Engineer: The target is YmcA, a cell fate regulator from Bacillaceae.

Target sequence: MAKFTREEIIRRTEELAKMIAETEEVEFYKRAEQQINNNKKVNEKIAQIKKLQKQAVNLQHYGKYAALKDTENKINQLQQEIDELPIVDEFKQSQNEVNDILQMVTKTIAANVANELEEKTHKN

Starting minibinder: MKKTTVEEWFELQAEYMKMKIKRLMKKKGLKGIDGIIEAAKEIQKEYPSFNFPLLLAKVFYLFAND

Modelled complex:
């Protein structure tokens, strides 16, 4: 009979997620996120992007594509200005580090499961 | 509940990326999940500001709830 239920596997996955959440990489991510949330320049630019995106949705809805392109250029410029801020670079770095952990975990699980399946097939 | 700046930014980015994906899919005749992935990769090449793994997951969520 099977040793482990799906529920037991999910519970262990939740424990692993908690361990990942308590790594230095995720703590760095939370600090970087907080620095952005407290940055008035970023808040102001995001408020501008929000207004422009509402305009872009309306322009696309009414088929005003020349005006849409102009609005999108303004959005892209604001996004670039945000991306050039050092605290945003830190946030991107923190996301890359967390993503690296998630990719490592996912790849390790997949590789080990594939090994187990191949071993059982050869013993049949 | 009040959204943080980063939460709002990611929602705005996801909605905007979805809009760009839908236009590109229509232009190129792309369909389905494979079409979304192909369009997303092309958009991420042109607009590096969309190059976040968590952003793409949120975009897929938005497509699934259309």
């Amino acid at each position: 009979m099977a040793k482990f239920t799906r529920e037991e596997i999910i519970r262990r996955t939740e424990e692993l997620a908690k361990m990942i959440a308590e790594t230095e990489e995720v703590e760095f991510y939370k600090r970087a996120e907080q620095q952005i949330n407290n940055n008035k320049k970023v808040n102001e630019k995001i408020a501008q992007i929000k207004k422009l995106q509402k305009q872009a949705v309306n322009l696309q809805h009414y088929g005003k594509y020349a005006a849409l392109k102009d609005t999108e250029n303004k959005i892209n410029q604001l996004q670039q200005e945000i991306d050039e801020l050092p605290i945003v670079d830190e946030f991107k770095q923190s996301q890359n580090e967390v993503n690296d952990i998630l990719q490592m975990v996912t790849k390790t699980i997949a590789a080990n499961v594939a090994n187990e399946l191949e071993e059982k097939t050869h013993k049949n | 509940m009040k959204k943080t700046t980063v939460e709002e930014w990611f929602e705005l980015q996801a909605e905007y990326m979805k809009m760009k994906i839908k236009r590109l899919m229509k232009k190129k005749g792309l369909k389905g999940i494979d079409g979304i992935i192909e369009a997303a990769k092309e958009i991420q090449k042109e607009y590096p500001s969309f190059n976040f793994p968590l952003l793409l997951a949120k975009v897929f969520y938005l497509f699934a709830n259309d």

Analyst: Every structure and binding effect here is computed, not measured.

Engineer: Suppose we swap in E8->P + L12->Y on the binder's first helix. E8 forms a salt bridge with target K50, and L12 rests against target K50 and Q53. Is that an upgrade?

Analyst: No, a large predicted downgrade, with no reliable bound arrangement. Proline may disrupt the helix and tyrosine may crowd the target, but their effects can't be separated.

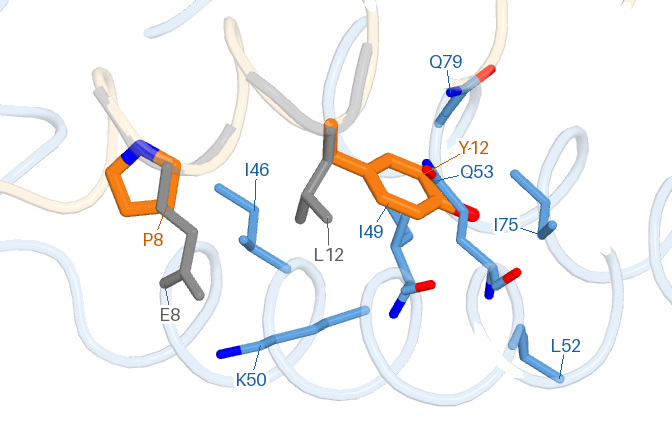
E8->P + L12->Y laid onto the earlier pose near target K50 and Q53, with old side chains gray, new ones orange and target residues blue. The close-ups each come from a single predicted structure, whose polar contacts are dashed; the text goes by what most predictions agree on, which may be fewer bonds.

Engineer: Is V6->P + F52->H predicted to bind more tightly? V6 touches target E33, I36, N37 and F91, and its backbone hydrogen-bonds to N37. F52, in the third helix, meets target K92 and Q95.

Analyst: No, predicted binding is far weaker, and the binder's placement becomes uncertain. Proline lacks a backbone NH to donate and histidine is more polar than phenylalanine, so either could be responsible.

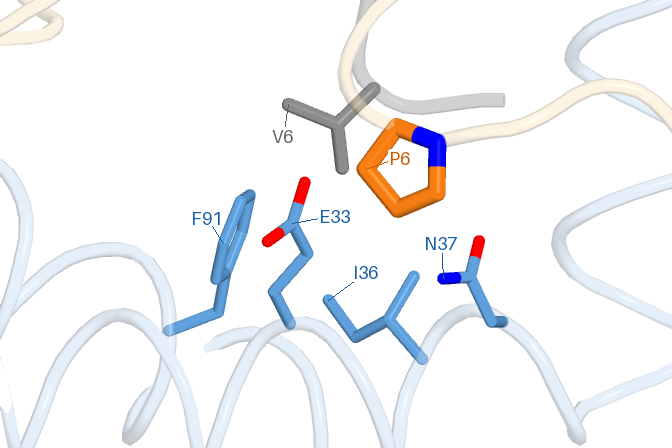
V6->P beside target E33, I36, N37 and F91.

Engineer: W9 sits against the target's hydrophobic I46, I82 and F91. Could W9->Y weaken the predicted interaction?

Analyst: Unlikely; it should stay similar in the model. Tyrosine loses target F91 but keeps I46 and I82, so a smaller aromatic ring seems adequate. We keep W9.

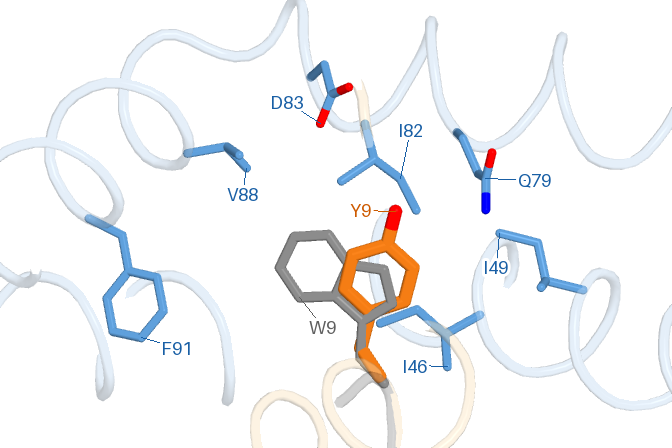
W9->Y among target I46, I82 and F91.

Engineer: I'm tempted to drop M19->Y. Farther along the first helix, M19 touches target Q60. Would I miss a better predicted binder?

Analyst: No, predicted binding is about the same. Tyrosine still meets Q60, apparently gaining nothing from its bulk, while binder R23 loses its hydrogen bond there. M19 stays.

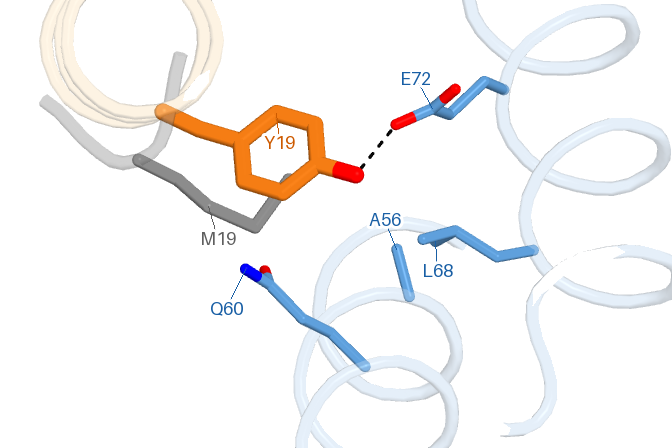
M19->Y near target A56 and Q60.

Engineer: R23 hydrogen-bonds to target Q60 and pairs with target E72's charge. Would R23->Y tighten or loosen the modelled grip?

Analyst: Neither, the prediction suggests. Tyrosine gives up those bonds and leans on target Y65, perhaps an even trade of polar for aromatic contact. We keep the starting design.

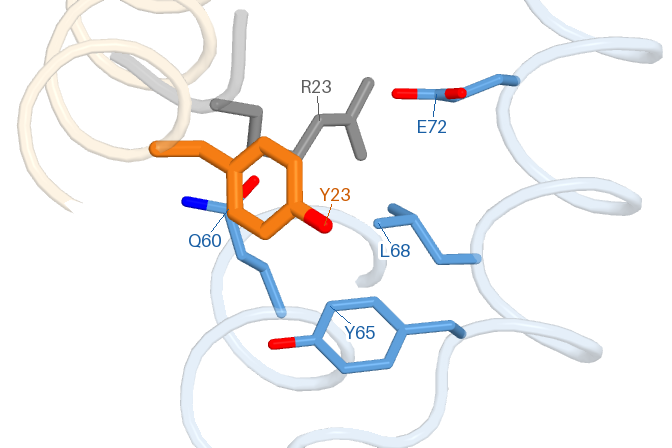
R23->Y near target Q60, Y65 and E72.

Engineer: K58, in the binder's third helix, has no lasting target contact. How does K58->Q rank against the working design?

Analyst: The variant is predicted to be stronger and becomes the working design. Q58 makes no steady contact either. Elsewhere, binder E8 gains target I46, W9 gains target V88, and Y16 hydrogen-bonds to target N76, while bonds to target Q79 disappear. Any benefit is probably indirect.

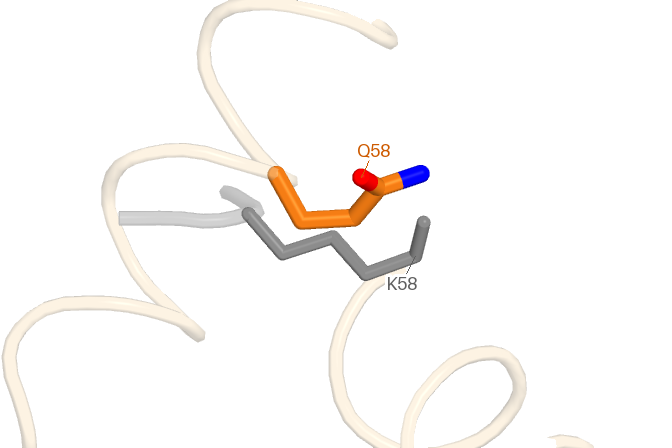
K58->Q, with no target residue close enough to draw.

Engineer: Loop residue Y47 now hydrogen-bonds to target N76, and F52 only grazes target Q95. Would Y47->Q + F52->Y be an upgrade?

Analyst: No, a predicted downgrade. Y52 hydrogen-bonds to target D83 and lies against V88, F91, K92 and Q95, but Q47 loses its hold. Binder E7 also approaches the like-charged target E33. Those costs may outweigh the added contact, so we take neither change.

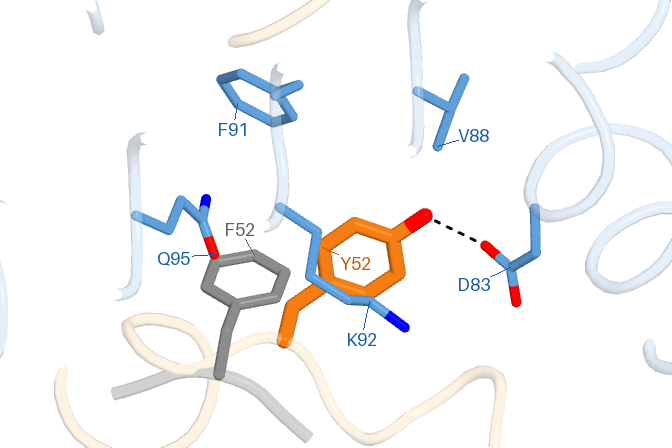
F52->Y near target D83, F91 and Q95, with the old binder laid onto the new pose.

Engineer: E8 touches target I46 and keeps its salt bridge to K50. Is E8->D expected to bind more tightly?

Analyst: No, computed binding is far weaker. Aspartate retains the bridge but misses I46. Its shorter reach and poorer helix-forming tendency may matter, though the contacts hardly explain so large a drop.

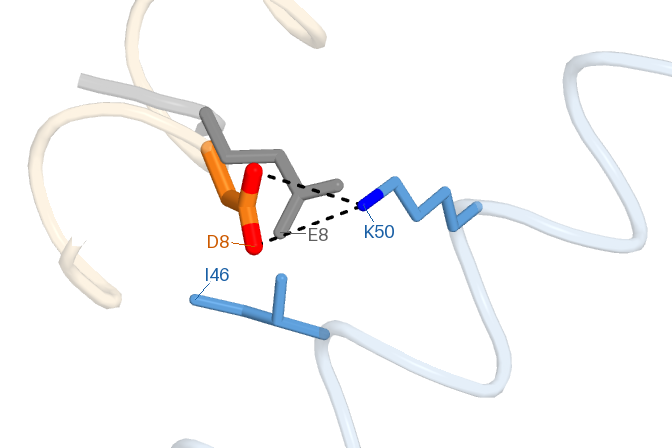
E8->D beside target I46 and K50.

Engineer: M19 now touches target A56, V57 and E72, with a backbone hydrogen bond involving Q60. Loop residue N51 has no stable partner. Could M19->L + N51->Y weaken the computed interaction?

Analyst: Unlikely; the pair is predicted to strengthen it, and both carry forward. Leucine fits against target A56, V57 and Q60, keeping that bond. Y51 hydrogen-bonds to target N99 and Q103, and makes a backbone bond with Q95. Either the hydrophobic fit or the polar bonds could help.

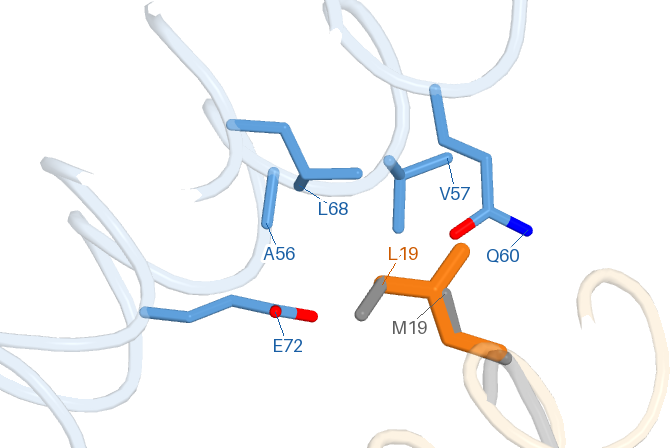
M19->L beside target A56, V57 and Q60.

Engineer: E8 still meets target I46 and K50, and L19 covers target A56, V57 and Q60. If I drop E8->L + L19->I, do I miss a better predicted binder?

Analyst: No, drop it; predicted binding declines sharply. L8 touches both partners but cannot form the salt bridge, and I19 only brushes target V57 and Q60. Isoleucine branches near the backbone and may fit poorly, though neither change is isolated.

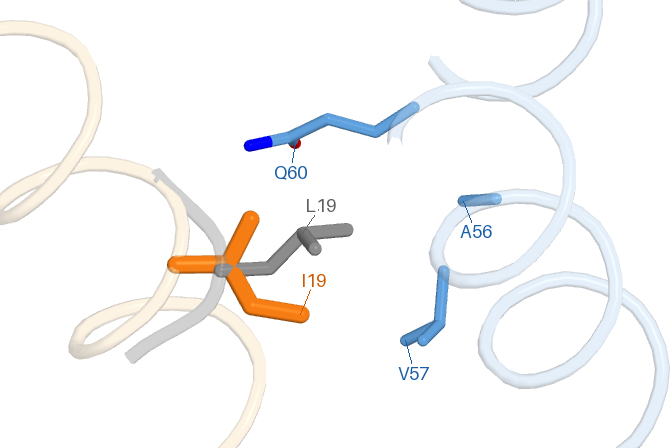
L19->I near target A56, V57 and Q60.

Engineer: Y16, midway along the first helix, contacts target Q53, E72 and I75 and hydrogen-bonds to N76. Would Y16->H tighten or loosen the modelled grip?

Analyst: Loosen it, according to the prediction. Histidine only skims those residues. A small, polar, rigid ring may fill this space poorly, so Y16 stays.

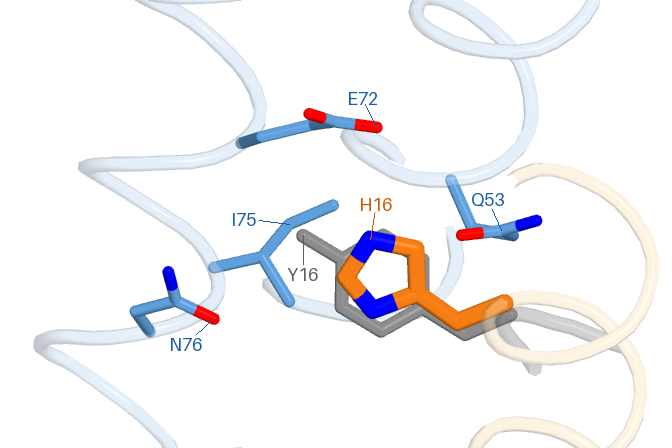
Y16->H near target Q53, E72, I75 and N76.

Engineer: T4, just before the first helix, rests on target N37. Which is predicted to bind more strongly, T4->G or the working design?

Analyst: The working design, by a wide predicted margin. With glycine, no dependable complex emerges. Losing the side chain and freeing the backbone may unsettle the start of the helix.

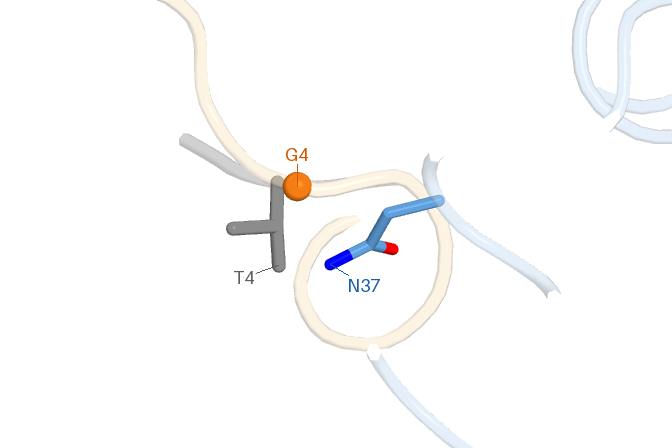
T4->G beside target N37.

Engineer: Suppose we try Y16->M + Y51->P. Y16 still meets target Q53, E72, I75 and N76, while Y51 bonds with target Q95, N99 and Q103. An upgrade?

Analyst: Yes, a predicted upgrade, and our new working design. M16 keeps only target Q53, and P51 just brushes Q95. Binder L12 gains target I49 and E15 gains a backbone bond with Q53, while E8 loses its contacts, salt bridge included. Flexible methionine might let the helix reseat, or proline might stiffen the loop, but the contacts don't settle it.

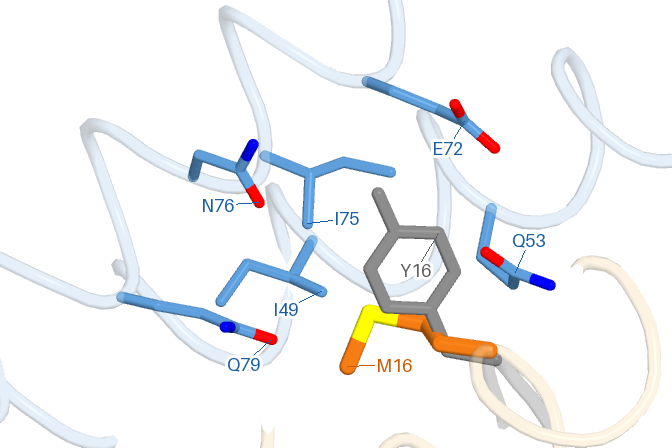
Y16->M near target I49, Q53 and I75.

Engineer: Neither K45 in the binder's second helix nor D66 at its tail holds on to the target. Is K45->E + D66->E predicted to bind more tightly?

Analyst: No, computed binding is essentially unchanged. Neither glutamate finds a steady partner, which probably explains it. We leave both out.

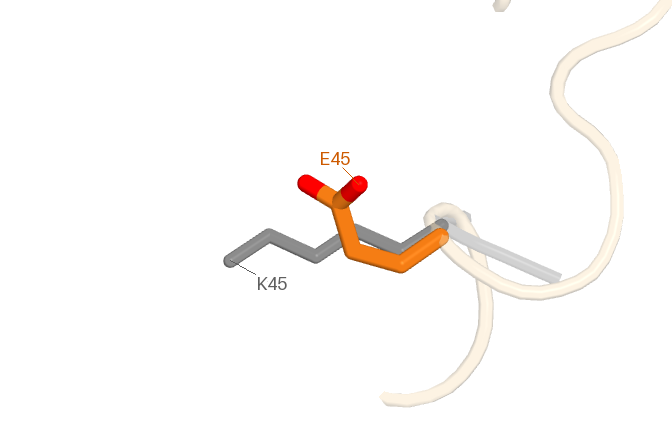
K45->E, with no target residue near enough to show.

Engineer: L19 still lies against target A56, V57 and Q60, and P51 skims target Q95. Could L19->F + P51->N weaken the predicted interaction?

Analyst: Yes, the model suggests it does, so we take neither. F19 additionally reaches target L68, and N51 makes a backbone bond with Q95, but binder R23 loses target Y65 and L68. The ring may displace R23, or the loop may lose rigidity.

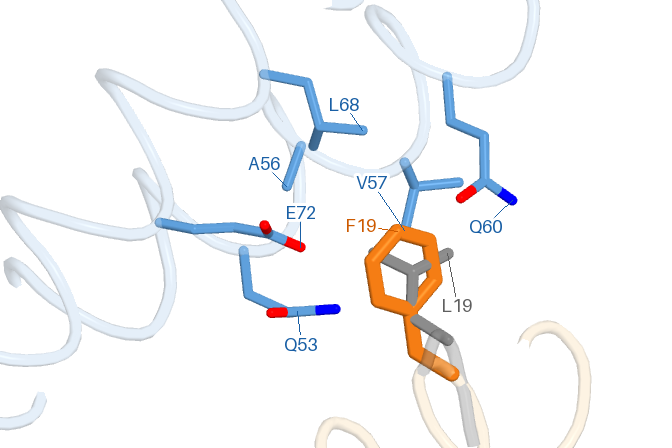
L19->F near target A56, V57, Q60 and L68.

Engineer: W9 spans target I46, I82, V88 and F91, and L19 keeps its place on target A56, V57 and Q60. Would dropping W9->L + L19->M mean missing a better predicted binder?

Analyst: No, predicted binding falls steeply and the docking becomes unreliable. Earlier designs dock with M19, so I suspect leucine is too small to replace W9, though it isn't tested alone.

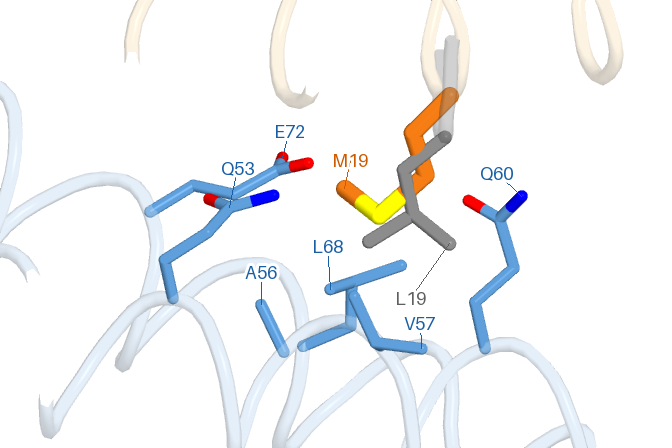
L19->M near target A56, V57 and Q60.

Engineer: Which design is best overall?

Analyst: The one carrying Y16->M + M19->L + N51->P + K58->Q. It has a confidently modelled interface and far better predicted binding than the start.

Final sequence: MKKTTVEEWFELQAEMMKLKIKRLMKKKGLKGIDGIIEAAKEIQKEYPSFPFPLLLAQVFYLFAND

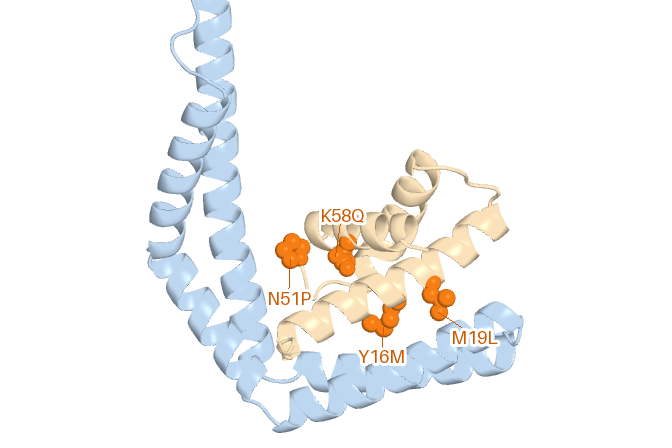
The final complex, with the target pale blue, the binder pale orange and side chains differing from the start as orange spheres.

Engineer: What does this target want from a binder?

Analyst: The predictions favor a first helix anchored by T4, T5 and V6 around target N37, with an aromatic at binder position 9 against target I46 and I82. L12 covers target I49, K50 and Q53, and leucine at 19 suits target A56, V57 and Q60. Binder position 23 tolerates arginine or tyrosine. In the loop, S49 bonds to target D83 and F50 meets target F91.

They also favor binder M16 together with P51, glutamine at 58, and glutamate at 8, even though its salt bridge doesn't persist. They disfavor glycine at 4, aspartate at 8 and histidine at 16. Prolines early in the first helix, leucine at 9, and isoleucine or phenylalanine at 19 are suspect, but appear only in paired changes. Extra contacts alone don't guarantee better predicted binding.